The target was the propeptide of Tk-subtilisin from Thermococcus kodakarensis: GEQNTIRVIVSVDKAKFNPHEVLGIGGHIVYQFKLIPAVVVDVPANAVGKLKKMPGVEKVEFDHQAVLP

The starting binder was an antibody Fv, numbered sequentially along each chain: VH: EVQLVESGPALVKPTQTLTLTCSFSGFSLSRSLLLISWIRQPPGKALEWLALIYVGSERNYITYSSSLKTRLTISKDTSKSQVVLTMTNMDPVDTATYYCARLRIYIDSASLAVDLWGRGTLVTVSS VL: QPVLTQPPSASGTPGQRVTISCSGSSSNIGANAVSWYQQVPGTAPKLLIYGNNQRPSGVPDRFSGSKSATSASLAISGLQSEDEADYYCAANDDDGDNALVFGGGTKLTVL

Structure prediction before any mutation:
Amino acid sequence: GEQNTIRVIVSVDKAKFNPHEVLGIGGHIVYQFKLIPAVVVDVPANAVGKLKKMPGVEKVEFDHQAVLP
Amino acid sequence: EVQLVESGPALVKPTQTLTLTCSFSGFSLSRSLLLISWIRQPPGKALEWLALIYVGSERNYITYSSSLKTRLTISKDTSKSQVVLTMTNMDPVDTATYYCARLRIYIDSASLAVDLWGRGTLVTVSS
Amino acid sequence: QPVLTQPPSASGTPGQRVTISCSGSSSNIGANAVSWYQQVPGTAPKLLIYGNNQRPSGVPDRFSGSKSATSASLAISGLQSEDEADYYCAANDDDGDNALVFGGGTKLTVL
């Protein structure tokens, strides 16, 4: 079955982004930074495309930043 | 490899405006979020955060130290891979090593930390 | 004045365990993750701990971090002479426009 929740960093336009809409695609907000325009969310892997198209979402990044150069 | 290099004058007279440039390399702005900060340290004293700018978005998302914000301006020039800080009305108490630094978002802990520091540039404010 | 309070100095002998405290408030340490930085004199700081207790690659496991309520602690076990340095805690502060606030620093002397 569908089992794959993934955690991503989402860069947002705070004026347009509605965190409640993440619930609508089967995800949830893990953490919402107050001082930068970013959120960490868990979403079903098959919902990443919907997340990328959500109003206010500028960029969706996987965990590649956690690996230092 | 990612690198941050500070440049600017070593000596500034009181009341003058300081301009510092951070040149970054080895980073793909199309693939990643880049948060650049300036942090200073007076000789023998503690670290003090000054400003933050989000590089990698067409929007200007900027925050300044609340105590210094009337004296600070930070900007970016993505075509030159540079971030520029200006600080007006310099005073001898502003003598410090100024660091360019990267704040990284750590997804595993949903947290921020400075994971990369430039070498720093000493700015002396003296008549 | 630093927003986060650290003891100005700490000391220990090789092999001992030393802790360095960092005291803040509900708007910074209470709400946000703590990071720790090591600064060897004459050099730039380097990241030692992020996310309260996570070690980046290359940091020995004798360094550990913890957080409780509005306070954080850095512990160094098996103290070595190369650990002699200044140590700074940091966190976001939700009450101000300060994306990062630092502690005043702790000078650790070995021996």

The site lay across the target's strands and adjoining loops. Target I9, F33, I36 and P37 formed a hydrophobic patch, covered by heavy-chain residues including L35, Y54, I105 and L112. Beside it, target K59 and E61 made hydrogen bonds to the backbone of CDR-H1, and target E58 paired with heavy-chain R59. The light chain reached target Y31 and K34. No binding measurements enter this account; all structures and effects were predicted. Each step began from the best design so far, called the working design.

The first step made the heavy-chain mutations R104→I/I107→H, and the predicted interaction with the target was weakened. In CDR-H3, arginine had rested on target A66, whereas isoleucine found no steady partner. At position 107, the more polar histidine kept target I9 and D63 but gave up R7 and V8. Either mutation could have been responsible, and neither was kept.

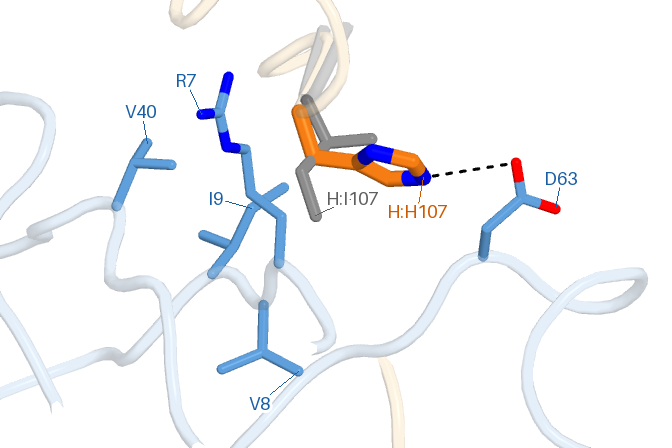
Heavy-chain I107→H is shown beside target R7, V8, I9, V40 and D63, with the old side chain gray, the new one orange and the target's residues blue. Only one of the repeated predictions is pictured each time, with dashes for its possible hydrogen bonds; the discussion ignores those that don't recur across predictions.

In the heavy-chain I107→A variant, the binder's modelled hold on the target was stronger. Alanine lost target V8 but still lay against R7, I9 and D63, and its backbone gained a hydrogen bond to D63. Heavy-chain G56 and R104 formed hydrogen bonds to target K59 and H64 respectively, although heavy-chain Y61 let go of target L35. A smaller side chain may have allowed the loop to settle more closely. This became the working design.

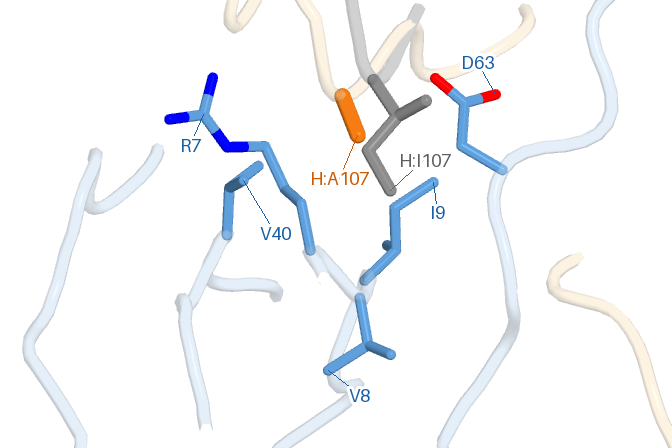
Heavy-chain I107→A is shown with target R7, V8, I9, V40 and D63.

The heavy-chain Y106→N form was predicted to perform worse than the working design. Both residues only grazed the target around D63, but their CDR-H3 neighbours suffered: R104 and D108 lost hydrogen bonds to target H64 and D63, and L112 left target F33. The ring may have supported the loop's shape, and tyrosine stayed.

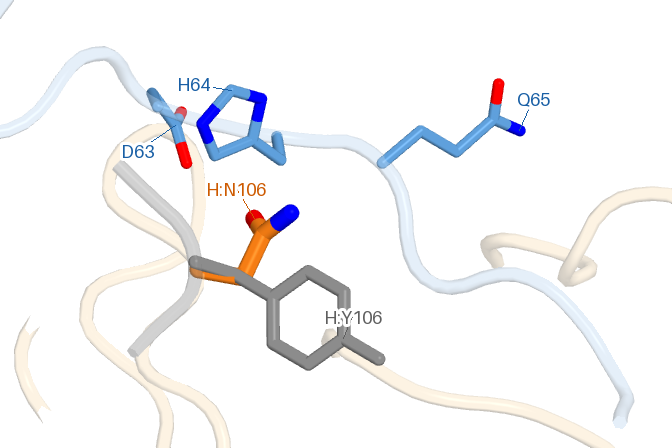
Heavy-chain Y106→N is shown with target D63, H64 and Q65.

With heavy-chain Y106→F, the computed interaction was preserved. Phenylalanine brushed target D63 just as tyrosine had. Taken with the asparagine result, this suggested that the aromatic ring mattered and its hydroxyl did not. The working design remained as it was.

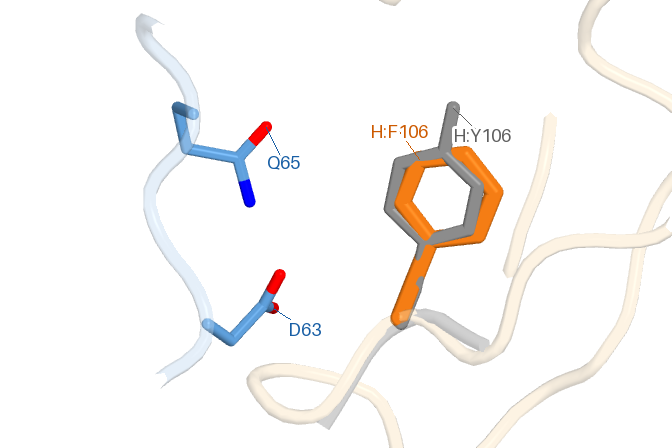
Heavy-chain Y106→F is shown with target D63 and Q65.

In the heavy-chain L33→I/light-chain N92→S variant, the predicted hold was stronger. In CDR-H1, isoleucine retained leucine's contacts with target I9, S11 and E61, including the backbone hydrogen bond to E61, and also reached K59. Light-chain position 92 scarcely met target L35 in either form, while light-chain N32 lost its hydrogen bond to target Y31. A better fit of the β-branched side chain against the strands was plausible, but the mutations were never separated. Both were carried forward.

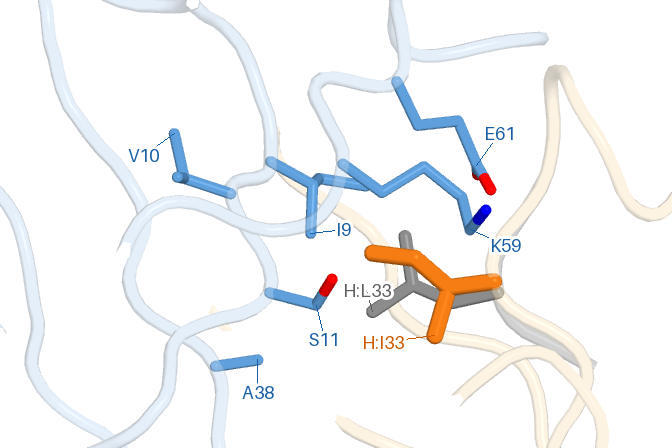
Heavy-chain L33→I is shown with target I9, V10, S11, K59 and E61.

The heavy-chain D115→W form fared worse than the working design in the prediction. Neither residue made steady contact with the target from this CDR-H3 position. In CDR-H2, however, S57 and R59 lost their polar links to target E58, even as Y54 gained contacts with target I36 and P37. Replacing a charge with a bulky ring may have shifted the fit indirectly. The mutation was dropped.

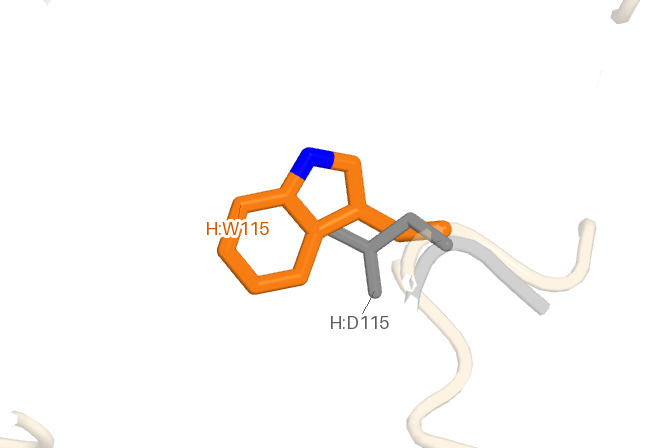
Heavy-chain D115→W is shown with no target residue near enough to be drawn.

The heavy-chain reversion A107→I weakened the modelled interaction. Isoleucine regained target V8 but lost both the packing and the hydrogen bond at D63, and heavy-chain I33 no longer pressed against target K59 and E61. This reinforced the inference that position 107 suited a small residue, and alanine was retained.

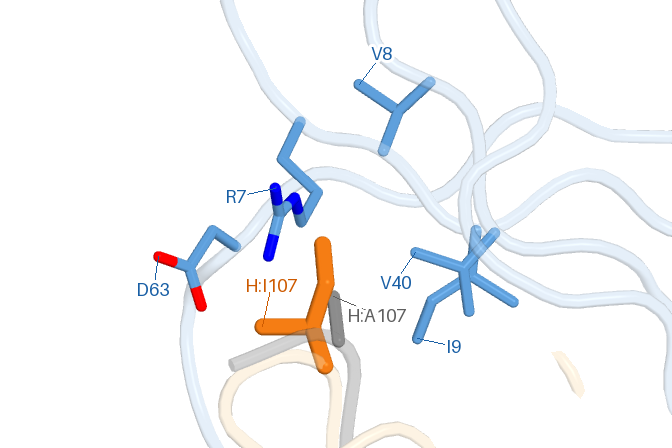
Heavy-chain A107→I is shown with target R7, V8, I9, V40 and D63.

With heavy-chain R104→K/light-chain D97→N, the expected hold was essentially unchanged. Lysine lost arginine's packing on target H64 and its hydrogen bond to that residue's backbone, while the CDR-L3 asparagine lay against target L35 as aspartate had. Heavy-chain A107 also parted from target D63, so that contact alone probably did not explain alanine's advantage. The pair was not adopted.

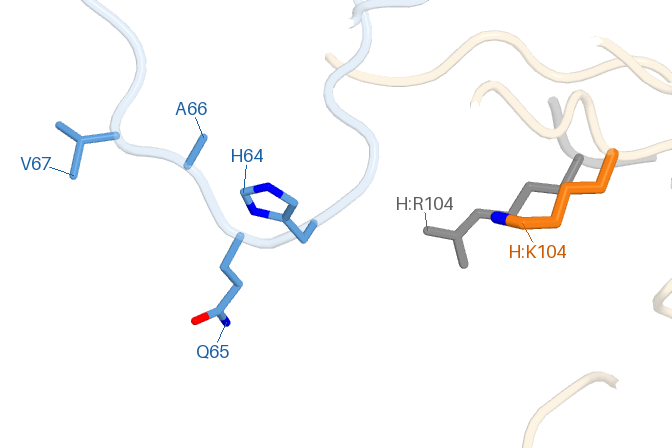
Heavy-chain R104→K is shown with target H64, Q65, A66 and V67.

The heavy-chain Y61→W form was computed to be on a par with the working design. Tyrosine in CDR-H2 had touched target P37, and the larger indole spread over L35 and I36 as well. Wider coverage brought no evident benefit, so tyrosine remained.

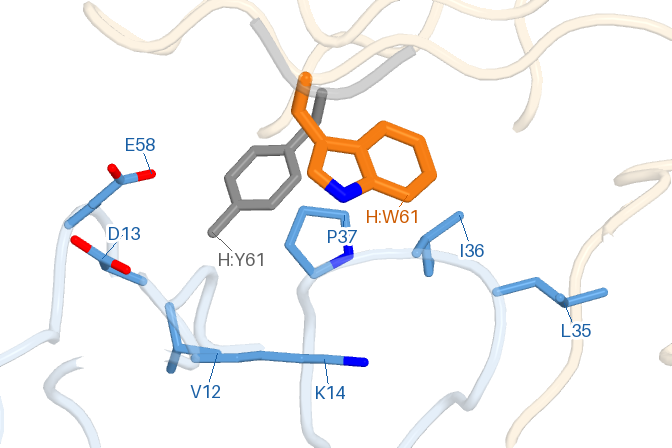
Heavy-chain Y61→W is shown with target residues including L35, I36 and P37.

With heavy-chain R104→K alone, the predicted interaction was preserved. Lysine again made no lasting contact in place of arginine's hydrogen bond and packing at target H64, which implied that these contributed little. The working design kept arginine.

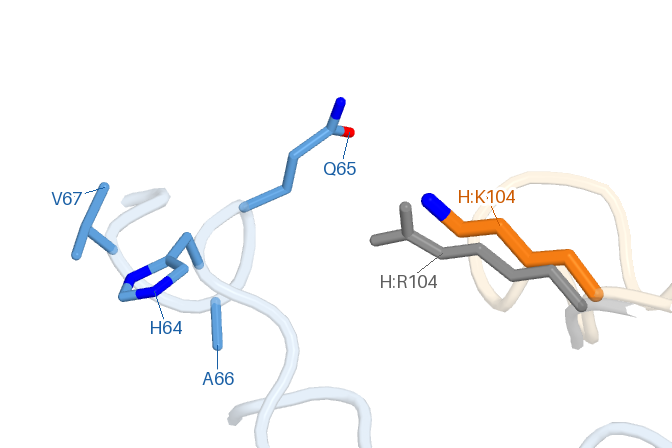
The single mutation heavy-chain R104→K is shown beside target H64, Q65, A66 and V67.

In the heavy-chain L35→F variant, the modelled hold was stronger. Leucine in CDR-H1 had met only target I36, whereas phenylalanine covered both I36 and P37, the latter no longer covered by heavy-chain Y54. Heavy-chain L52 also came against target I36, heavy-chain I33 reached target V10, and the backbone of heavy-chain S32 bonded to target K59. Aromatic faces pack well against proline, and the ring probably filled this hydrophobic patch more completely. The mutation joined the working design.

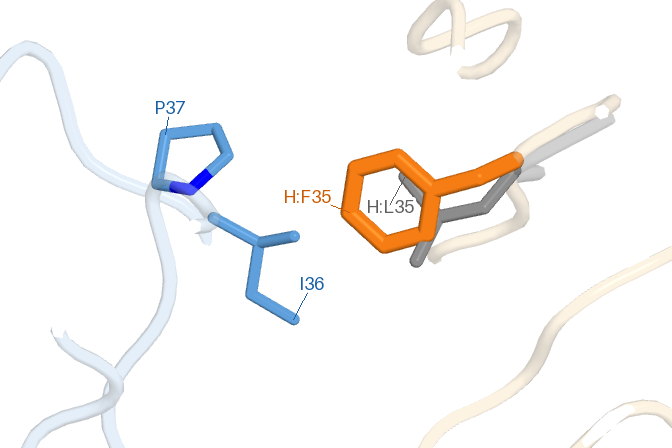
Heavy-chain L35→F is shown with target I36 and P37.

The light-chain S57→W form was predicted to perform about as well as the working design. Neither side chain engaged the target steadily from this CDR-L2 position, so the added hydrophobic surface apparently went unused. It was not kept.

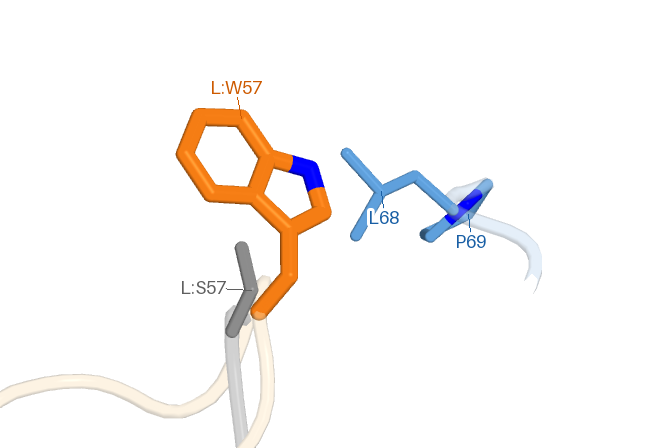
Light-chain S57→W is shown with target L68 and P69.

In the heavy-chain G56→Q/S111→D variant, the computed interaction was greatly weakened. Glycine in CDR-H2 had bonded to target K59 through its backbone, whereas glutamine merely leaned on it. Position 111 in CDR-H3 only skimmed target F33 before and after. Heavy-chain S32, L52 and A110 lost their respective contacts with target K59, I36 and V40. Glycine may have permitted a backbone shape that glutamine disfavored, but the aspartate could also have been at fault. Both were discarded.

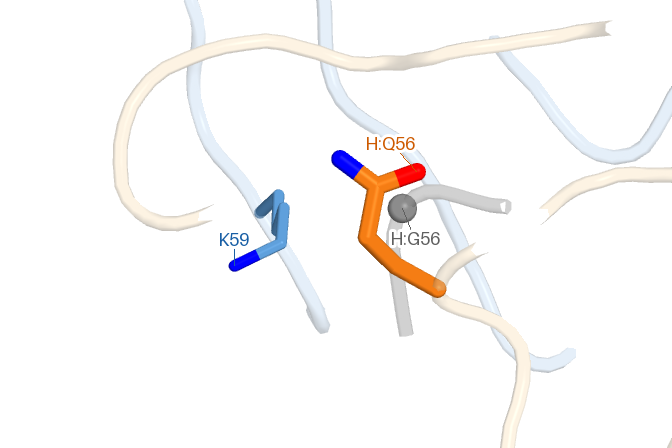
Heavy-chain G56→Q is shown with target K59.

With heavy-chain R102→K/S111→N, the predicted hold was far weaker. Direct contacts did not explain this, since position 102 had no steady partner and position 111 remained at the fringe of target F33. Among the shifts elsewhere, heavy-chain S32 and light-chain A31 lost backbone hydrogen bonds to target K59 and Y31. One or both original residues may have helped to shape CDR-H3, and both stayed.

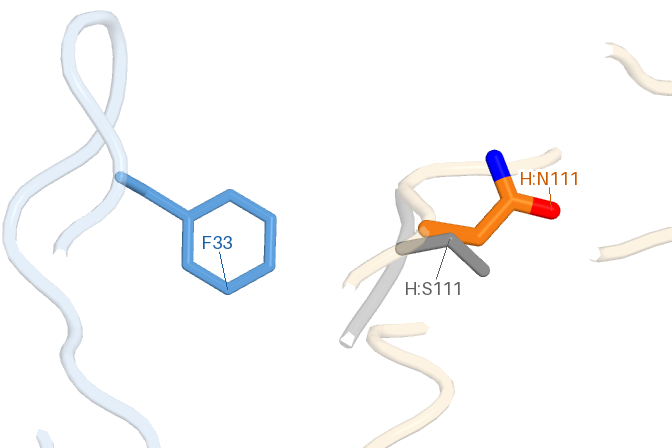
Heavy-chain S111→N is shown with target F33.

The heavy-chain G56→E/I105→A form performed far worse than the working design in the model. Glutamate lay against target K59 without glycine's backbone hydrogen bond. Isoleucine had spanned target I9, F33 and I36, and alanine fell short of I36, which also lost heavy-chain L52. Thinner hydrophobic cover and the missing bond were both plausible causes, and the pair was rejected.

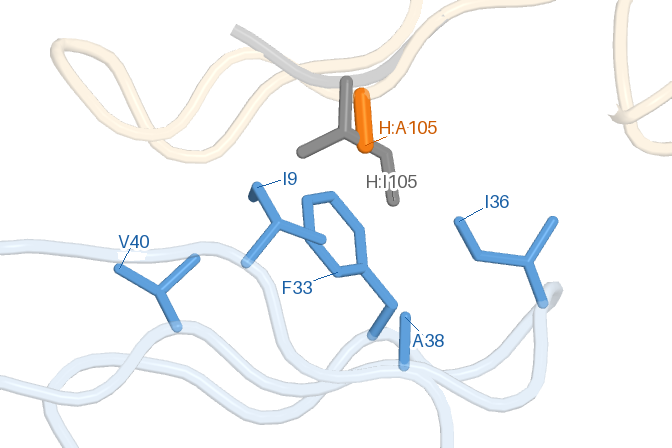
Heavy-chain I105→A is shown with target I9, F33, I36, A38 and V40.

In the heavy-chain G56→D/S57→M variant, the predicted interaction was weakened. Aspartate exchanged the backbone hydrogen bond to target K59 for a salt bridge, and methionine lost serine's faint touch on target E58. Nearby, heavy-chain R59 lost its hydrogen bond to the backbone of target V12. The charge pair and new light-chain contacts with target A66 and V67 apparently did not compensate, and neither mutation was kept.

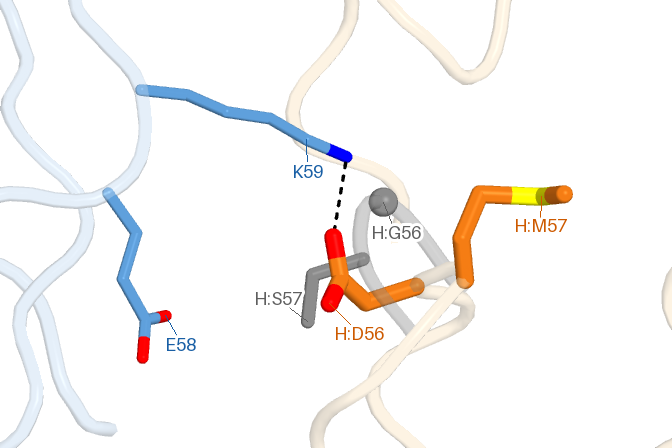
Heavy-chain G56→D/S57→M is shown with target E58 and K59.

The best design overall carried heavy-chain L33→I/L35→F/I107→A and light-chain N92→S. It was predicted to be far better than the start, and its interface was modelled with confidence. Its sequence was: VH: EVQLVESGPALVKPTQTLTLTCSFSGFSLSRSILFISWIRQPPGKALEWLALIYVGSERNYITYSSSLKTRLTISKDTSKSQVVLTMTNMDPVDTATYYCARLRIYADSASLAVDLWGRGTLVTVSS VL: QPVLTQPPSASGTPGQRVTISCSGSSSNIGANAVSWYQQVPGTAPKLLIYGNNQRPSGVPDRFSGSKSATSASLAISGLQSEDEADYYCAASDDDGDNALVFGGGTKLTVL

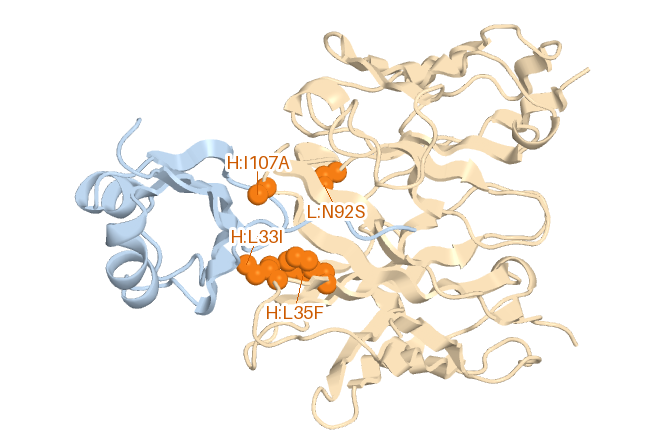
The whole final complex is shown with the target pale blue, the binder pale orange and the side chains that differ from the start as orange spheres.

Against this target, the predictions favored hydrophobic heavy-chain side chains sized to their places: an aromatic ring at 35 over target I36 and P37, and a small alanine at 107 against target R7, I9 and D63. The favored design also had isoleucine at heavy-chain 33 along the strands and at 105 across target I9, F33 and I36, although neither position was varied alone. Around this core lay polar links from the heavy-chain backbone at 29, 32, 33 and 56 to target K59 and E61, from heavy-chain Y54 to target S11, and from heavy-chain R59 to target V12 and E58.

Elsewhere in the heavy chain, the predictions preferred an aromatic residue at 106 and tolerated lysine at 104 or tryptophan at 61. They argued against bulk at 107 and tryptophan at 115. Every variant that replaced heavy-chain G56, R102 or S111 also fared worse, always with a second mutation present, so the cautious choice was to preserve these residues, even those with little direct contact.